A tyrosine in a loop lay at the heart of the site on our target, a secreted protein, and both chains of an antibody Fv reached in to touch it.

The target sequence was: MLGAAAALALSVPGSAYAAEGVLVINGQTYEDPSGCYPVDWFPTSVANNTDAIAEVHSGPDCTGQVEWLVYPGETYHTETAQSVFIL

The starting antibody was: VH: QVQLVESGGGVVRPGRSLRLSCAASGFTFSDHLMNWVRQAPGKGLEWVAYIHAGTGNAYYRDSVKGRFTISRDDSKNTLYLQMNSLRTEDTAVYYCARMFQKRSDGPVDIEGMDVWGLGTTVTVSS VL: DIVMTQSPLSLSVTPGEPASISCRSSQSLLVSEGLNLLDWYLQKPGHSPQLLIYLGSNRFSGVPDRFSGSGSGTEYTLKISRVEAEDVGVYYCMQDLNLPPTFGQGTKLEIK

Modelled complex:
Amino acid sequence: MLGAAAALALSVPGSAYAAEGVLVINGQTYEDPSGCYPVDWFPTSVANNTDAIAEVHSGPDCTGQVEWLVYPGETYHTETAQSVFIL
Amino acid sequence: QVQLVESGGGVVRPGRSLRLSCAASGFTFSDHLMNWVRQAPGKGLEWVAYIHAGTGNAYYRDSVKGRFTISRDDSKNTLYLQMNSLRTEDTAVYYCARMFQKRSDGPVDIEGMDVWGLGTTVTVSS
Amino acid sequence: DIVMTQSPLSLSVTPGEPASISCRSSQSLLVSEGLNLLDWYLQKPGHSPQLLIYLGSNRFSGVPDRFSGSGSGTEYTLKISRVEAEDVGVYYCMQDLNLPPTFGQGTKLEIK
């Protein structure tokens, strides 16, 4: 859900706590991402071109178990993830 | 037996180049993110660079960016560090280290640099 | 960069007694699901580092159960319940939440 991320982007101008770079989930790009992003379809590709670890979650809204930690520069493929969190 | 063995260290003057190698055995090298970590004499550990499997995307500490190039040859199970324009502050033991991440039936279970080489010594002095 | 600060930097312990090493990070290493992206390594004299604790509190394979990691957010502790001679070396904490990964300065453990 992008709604919560959009609210965070407006609430703290020049946030010092956002990943720098691009997170790509099934071709959808998120520049300088922060927060939780949905996975809408399988199989899912998560490419982390940011400077922070991304967490791949088995449940929606970054609930459930963290099935993988996607390091900066890694592309991870999944058939089970429902959301991705990046701090 | 999982093993990493570094080589290519030596004594060189500032401004010169060295190429380090790290030979891997006992695991599927092409599945793992690989690191270089260094340790100056009498000092602590300092991360230098890492490189992803597959894509070969590489990342560097700021002080070596533009001078050092990390690379891998998966057909030879070998990690490399090309060090150009060497400085006295690059003097250190250089370790290669495997990043290991494992998932059991759901959550990530293990994460960290679980296998390290013995190190190779680089001395940069005039 | 995330700064990792260890204390003490040197520790001298009588065999069989406990030891405690703390690590403080300049920002929280706790992520959304209670994961703490902090590892502990031991470098024995003359050896390369070895992984002891990962994700804040999990013992790596083969690490004796006298070692335990705890803490969350910005403060972490490594405890050894009964120090043995083989535990001598330098202990490092490390974060890999953000590039660049950074280590603490190290804590040298010696036997009295």
């Amino acid at each position: 859900m992008l709604g919560a991320a959009a609210a965070l982007a407006l609430s703290v101008p020049g946030s010092a706590y956002a990943a720098e770079g691009v997170l790509v989930i099934n071709g959808q790009t998120y520049e300088d991402p922060s927060g939780c992003y949905p996975v809408d379809w399988f199989p899912t590709s998560v490419a982390n071109n940011t400077d922070a670890i991304a967490e791949v979650h088995s449940g929606p809204d970054c609930t459930g178990q963290v099935e993988w930690l996607v390091y900066p520069g890694e592309t991870y493929h999944t058939e089970t993830a429902q959301s991705v969190f990046i701090l | 037996q999982v093993q990493l063995v570094e080589s290519g260290g030596g004594v060189v003057r500032p401004g010169r180049s060295l190429r380090l190698s790290c030979a891997a055995s006992g695991f599927t090298f092409s599945d793992h993110l690989m690191n270089w970590v260094r340790q100056a004499p009498g000092k602590g550990l300092e991360w230098v660079a890492y490189i992803h499997a597959g894509t070969g995307n590489a990342y560097y500490r700021d002080s070596v960016k533009g001078r050092f190039t990390i690379s891998r040859d998966d057909s030879k199970n070998t990690l490399y560090l090309q060090m150009n324009s060497l400085r006295t502050e690059d003097t250190a033991v250089y370790y290669c280290a495997r990043m290991f991440q494992k998932r059991s039936d759901g959550p990530v279970d293990i994460e960290g640099m679980d296998v390290w080489g013995l190190g190779t010594t680089v001395t940069v002095s005039s | 960069d995330i700064v990792m600060t260890q204390s003490p930097l040197s520790l001298s312990v009588t065999p069989g007694e406990p030891a405690s090493i703390s690590c403080r990070s300049s920002q929280s290493l706790l992520v959304s699901e209670g994961l703490n992206l902090l590892d502990w390594y031991l470098q024995k004299p003359g050896h390369s580092p070895q992984l002891l604790i990962y994700l804040g509190s999990n013992r790596f394979s083969g690490v004796p159960d006298r070692f335990s990691g705890s803490g969350s957010g910005t403060e972490y502790t490594l405890k050894i319940s009964r120090v043995e001679a083989e535990d001598v070396g330098v202990y490092y904490c490390m974060q890999d939440l953000n590039l660049p990964p950074t280590f603490g300065q190290g804590t040298k453990l010696e036997i009295k």

Every structure and every shift in binding you will meet here came from computation, with nothing measured at the bench. Numbering runs sequentially along each chain rather than by an antibody scheme. I'll call antibody residues heavy-chain or light-chain; the rest belong to the target.

That tyrosine was Y71. The heavy chain followed the target from Q65 to Y76, while the light chain covered the neighbouring surface around I53 and E55. Each mutant was compared with the best design so far, the baseline.

The first mutant was light-chain E33K, in CDR-L1, where the glutamate only grazed target H57, C62, T63 and G64. With the charge reversed, predicted affinity held. The lysine found no lasting partner, which suggests that charge mattered little at this edge. The baseline stayed.

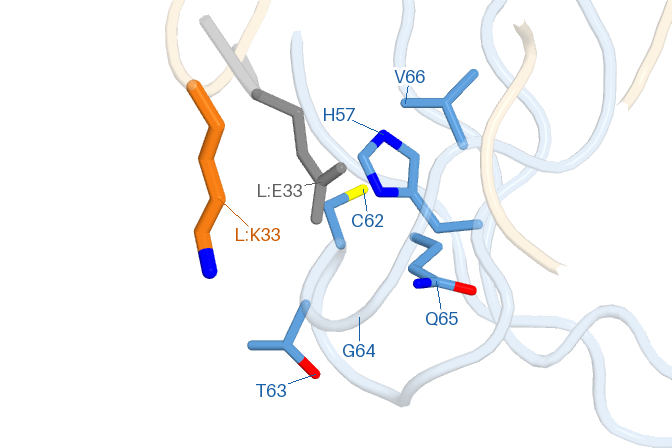
Light-chain E33K near target H57 and C62 to V66, with the old side chain gray, the new one orange and target residues blue. Here and below, any dashes link polar atoms that lie close in one sampled model; a bond that most other predictions lack is treated as absent in the text.

Heavy-chain P107E replaced a CDR-H3 proline that rested against target Q65. This mutant was predicted to bind more readily, and it became the baseline. The glutamate still lay against Q65 and formed no salt bridge. Nearby, heavy-chain V108 picked up target V66, among other small shifts, so removing the rigid proline may have let the loop settle better.

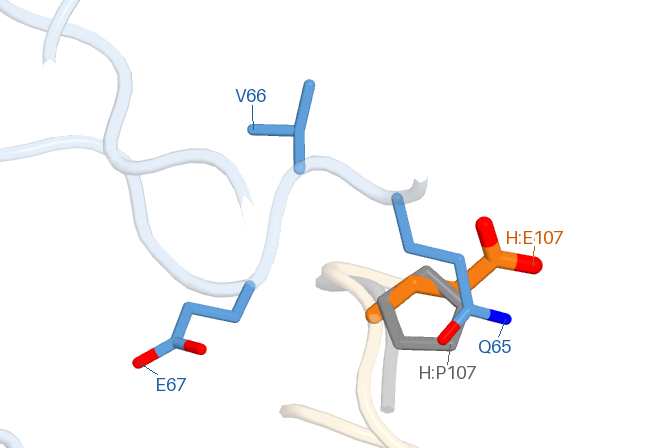
Heavy-chain P107E beside target Q65, V66 and E67.

Next came heavy-chain H52T/light-chain L37I. The CDR-H2 histidine had hydrogen-bonded to the backbone of target P72 and touched P72, G73 and E74, while the CDR-L1 leucine had leaned on target I53. The pair made the antibody a far more potent binder in the prediction, and both mutations were carried forward.

The threonine kept G73 and E74, and the isoleucine only brushed I53 and L69. Heavy-chain T55 gained a hydrogen bond to the G73 backbone, heavy-chain N57 met G73, and heavy-chain L33 reached E74, although heavy-chain R103 lost its salt bridge to E67. Perhaps a smaller residue let CDR-H2 sit closer, but neither mutation was tested alone, so neither can take the credit.

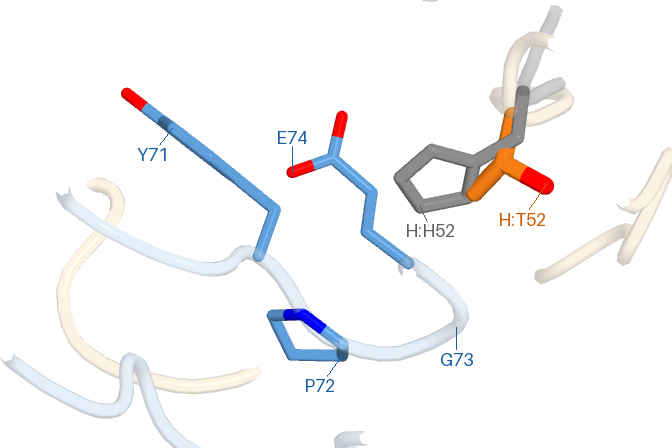
Heavy-chain H52T with target Y71, P72, G73 and E74.

Heavy-chain L33K changed the CDR-H1 leucine that now lay against target Y71 and E74. As a result, computed affinity fell, and the leucine stayed. The lysine hardly reached either residue, and light-chain D96 lost its hydrogen bond to Y71. You might expect lysine to pair with E74, but nonpolar support for the tyrosine ring apparently mattered more.

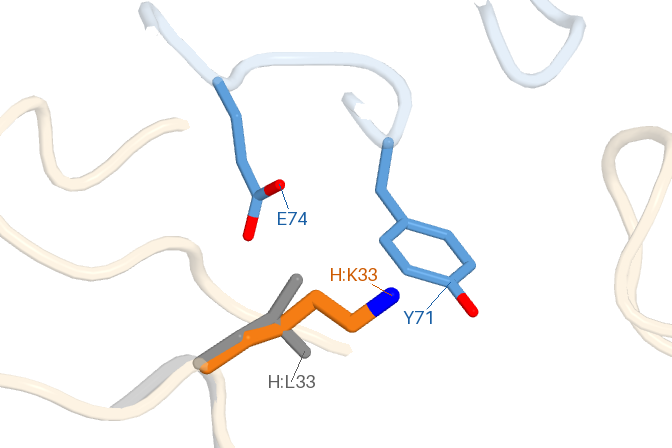
Heavy-chain L33K beside target Y71 and E74.

Light-chain L35Y altered a CDR-L1 leucine in contact with target V66. The mutant was modelled to associate about as readily as the baseline, which was kept. Tyrosine touched the same valine, so the ring seemed to do the leucine's job and little more.

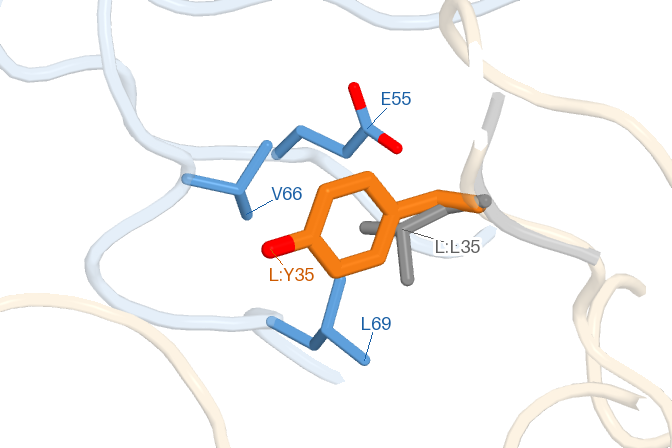
Light-chain L35Y with target E55, V66 and L69.

Light-chain L30Y made the same exchange at a residue that only skimmed target L87. Its expected binding was about equally strong, and the baseline stood. The tyrosine also skimmed L87, probably from too far away for its size to count.

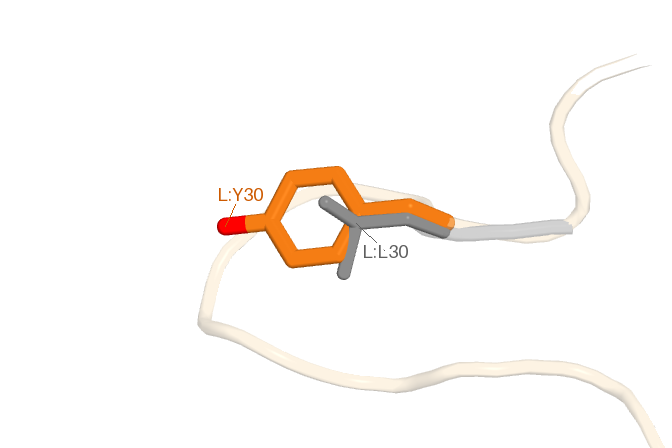
Light-chain L30Y, with no target residue close enough to be drawn.

Heavy-chain E111M replaced a CDR-H3 glutamate that both pressed against target Y71 and hydrogen-bonded to it. Predicted affinity held steady, and the glutamate remained. Methionine gave up the hydrogen bond but touched L69 as well as Y71, plausibly an even trade of polar for nonpolar contact.

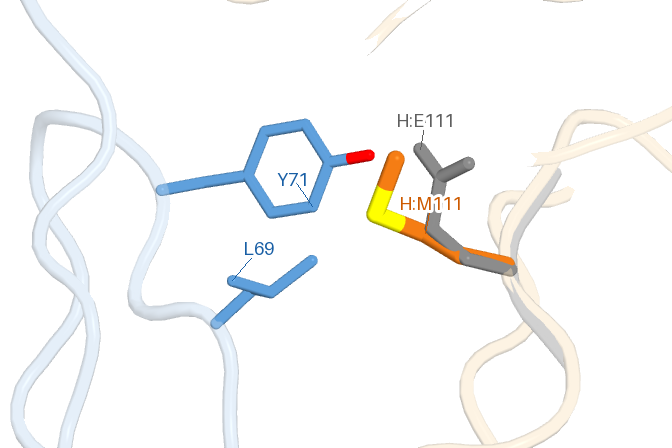
Heavy-chain E111M beside target L69 and Y71.

With heavy-chain L33V, we returned to the leucine lying against target Y71 and E74. This mutant was computed to bind less readily than the baseline and was set aside. Valine kept E74 but lost Y71, and the hydrogen bond from light-chain D96 to Y71 disappeared again. Being hydrophobic was apparently not enough without leucine's reach.

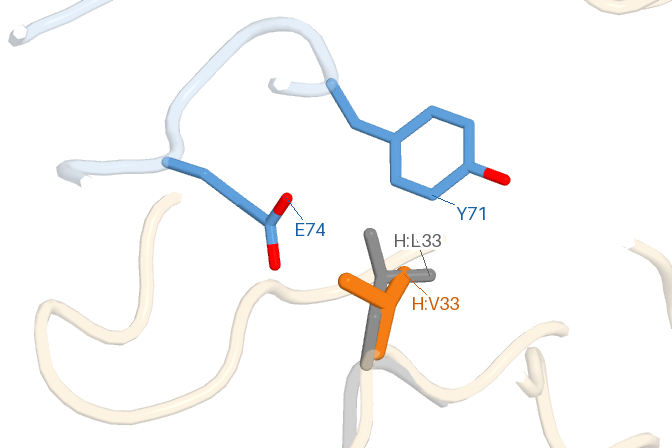
Heavy-chain L33V with target Y71 and E74.

Then came heavy-chain T55Y/light-chain E33T. The CDR-H2 threonine had hydrogen-bonded to the backbone of target G73, while the glutamate had grazed H57 and C62 to G64. Together, the mutations rendered the antibody less potent in modelled binding, and neither was kept.

The new tyrosine lost the G73 bond and scarcely touched T75. The new light-chain threonine actually gained contacts, hydrogen-bonding to target E55 and resting against H57 and V66. A bulky ring may have fitted poorly beside G73, but this pair cannot tell us which mutation did the harm.

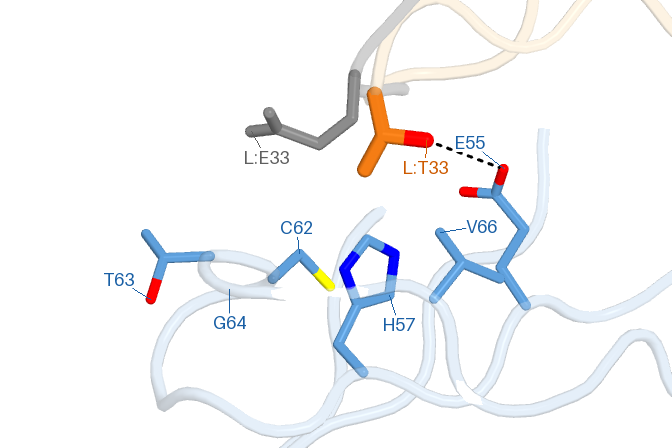
Light-chain E33T among target E55, H57, C62 to G64 and V66.

Heavy-chain V108I enlarged a CDR-H3 valine that touched target V66, W68 and L69 and shared a backbone hydrogen bond with V66. Computed affinity was essentially unchanged, so the baseline stayed. Isoleucine let go of L69 but kept the rest, and the preserved backbone bond may explain the tolerance.

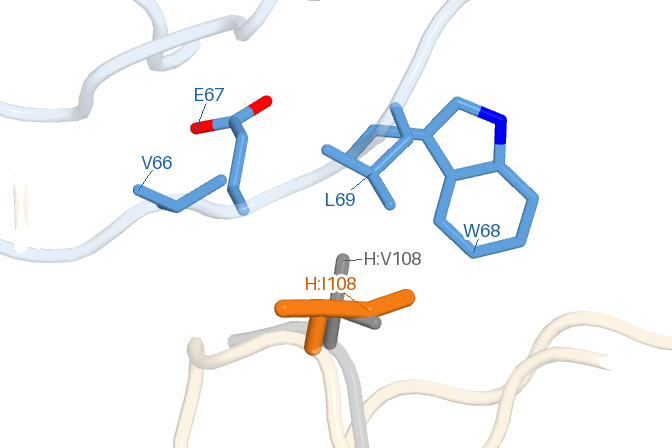
Heavy-chain V108I along target V66, E67, W68 and L69.

Light-chain S32H replaced a CDR-L1 serine that hydrogen-bonded to target E55 and H57. The mutant was expected to associate about as readily as the baseline and was not adopted. Histidine lay against H57, C62 and F85 and bonded to the C62 backbone, so the new contacts seemingly just paid for the old ones.

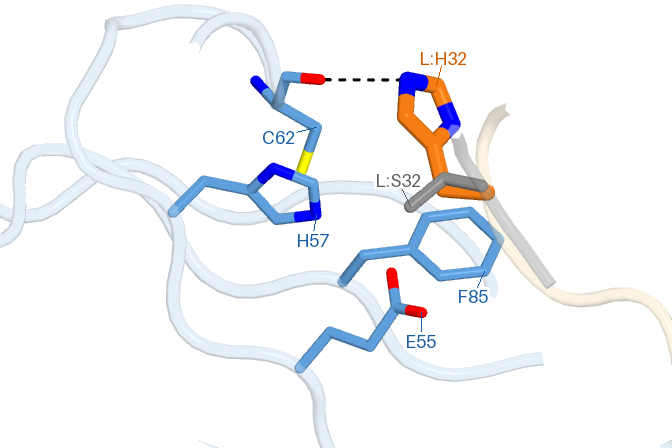
Light-chain S32H with target E55, H57, C62 and F85.

Heavy-chain T55S took a methyl group from the threonine bonded to the backbone of target G73. This left predicted binding about as strong as before, and threonine stayed. Serine made no stable contact, which suggests that this hydrogen bond was dispensable, and that its loss alone would not explain the result for the pair containing heavy-chain T55Y.

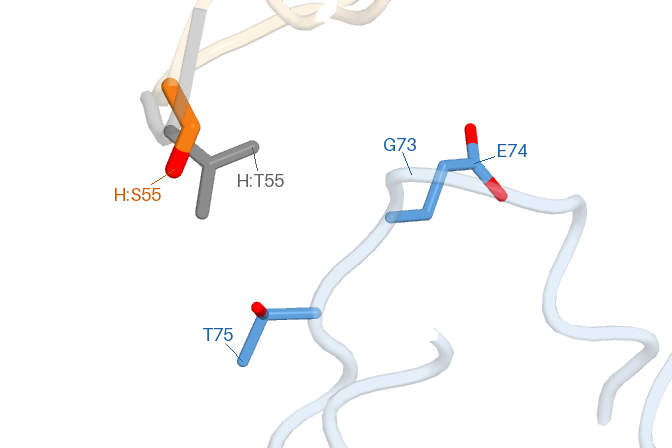
Heavy-chain T55S near target G73, E74 and T75.

Heavy-chain L33G/light-chain L30N exchanged two leucines, the first lying against target Y71 and E74, the second skimming L87. As a result, predicted affinity dropped steeply, and the baseline was retained. The complex could not be modelled reliably, so I have no new contacts to describe. Stripping the side chain beside Y71 is the likelier cause, given how lysine and valine fared there, though the light-chain mutation may have contributed.

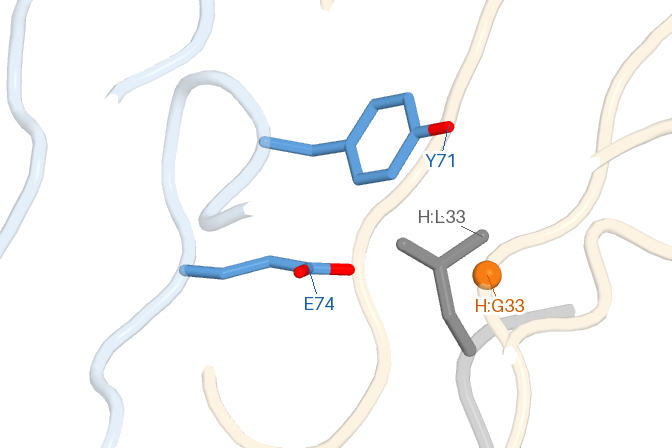
Heavy-chain L33G with target Y71 and E74.

Light-chain V31L lengthened a CDR-L1 valine that touched target E55 and L87. This mutant was predicted to bind more readily and became the baseline. Leucine kept both contacts and added I53 and F85, while light-chain S32 gained a backbone hydrogen bond to E55. The extra reach probably let one side chain span the hydrophobic patch formed by I53, F85 and L87.

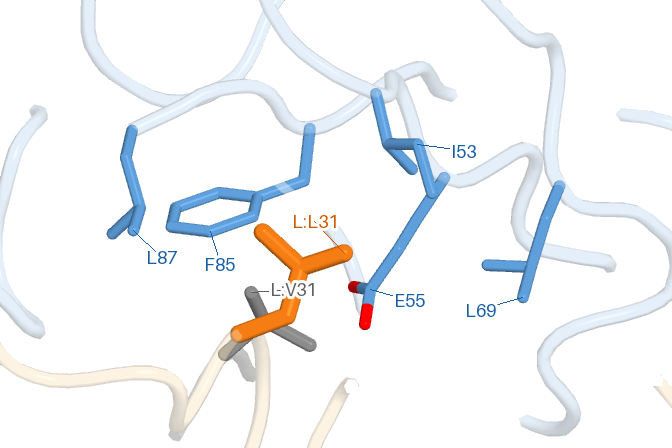
Light-chain V31L among target I53, E55, L69, F85 and L87.

Heavy-chain N57T changed a CDR-H2 asparagine that sat against target G73 and hydrogen-bonded to its backbone. The antibody came out about equally potent in computed binding, so the asparagine stayed. Threonine kept the contact without the bond, perhaps affordable because neighbouring residues also held that backbone.

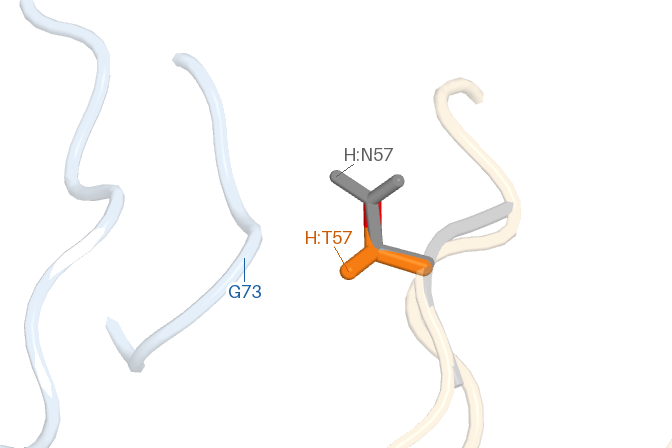
Heavy-chain N57T beside target G73.

Heavy-chain E111F revisited the glutamate that touched and hydrogen-bonded to target Y71. With this mutation, predicted affinity held, and so did the baseline. Phenylalanine contacted I53, L69 and Y71, and heavy-chain Y50 also met Y71, but heavy-chain V108 lost L69. As with methionine, added packing seemed only to offset what was given up.

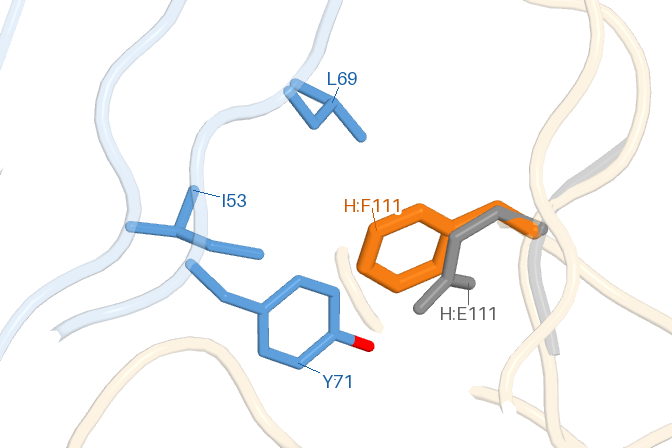
Heavy-chain E111F with target I53, L69 and Y71.

The best design overall therefore carried heavy-chain H52T/P107E and light-chain V31L/L37I. Its interface was modelled with confidence, and it was predicted to bind far better than the start.

Its sequence was: VH: QVQLVESGGGVVRPGRSLRLSCAASGFTFSDHLMNWVRQAPGKGLEWVAYITAGTGNAYYRDSVKGRFTISRDDSKNTLYLQMNSLRTEDTAVYYCARMFQKRSDGEVDIEGMDVWGLGTTVTVSS VL: DIVMTQSPLSLSVTPGEPASISCRSSQSLLLSEGLNILDWYLQKPGHSPQLLIYLGSNRFSGVPDRFSGSGSGTEYTLKISRVEAEDVGVYYCMQDLNLPPTFGQGTKLEIK

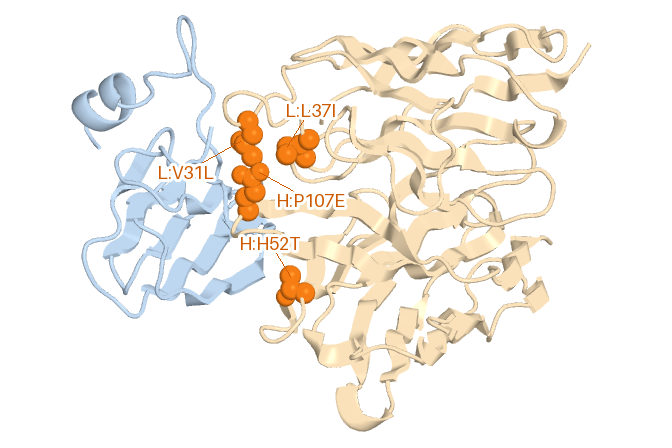
The whole final complex, with the target pale blue, the antibody pale orange and the side chains that differ from the start as orange spheres.

So what did this target want from a binder? Around Y71, the predictions favored leucine at heavy-chain 33, nonpolar and long enough to reach the ring, alongside heavy-chain M99 and a hydrogen bond from light-chain D96. Heavy-chain 111 accepted glutamate, methionine or phenylalanine. Over target I53, F85 and L87, they favored leucine at light-chain 31, and beside Q65, glutamate over proline at heavy-chain 107. They also favored a compact threonine at heavy-chain 52, at least when paired with isoleucine at light-chain 37.

Beneath those choices lay hydrogen bonds to the target's backbone, from heavy-chain Y50, Y59, Q101 and V108 and light-chain L97 and L99, though most of these positions were never varied. The predictions argued against a short or charged residue at heavy-chain 33 and, less certainly, a bulky ring at heavy-chain 55. Larger side chains at light-chain 30, 32 and 35 brought no computed benefit, even where they touched more of the target.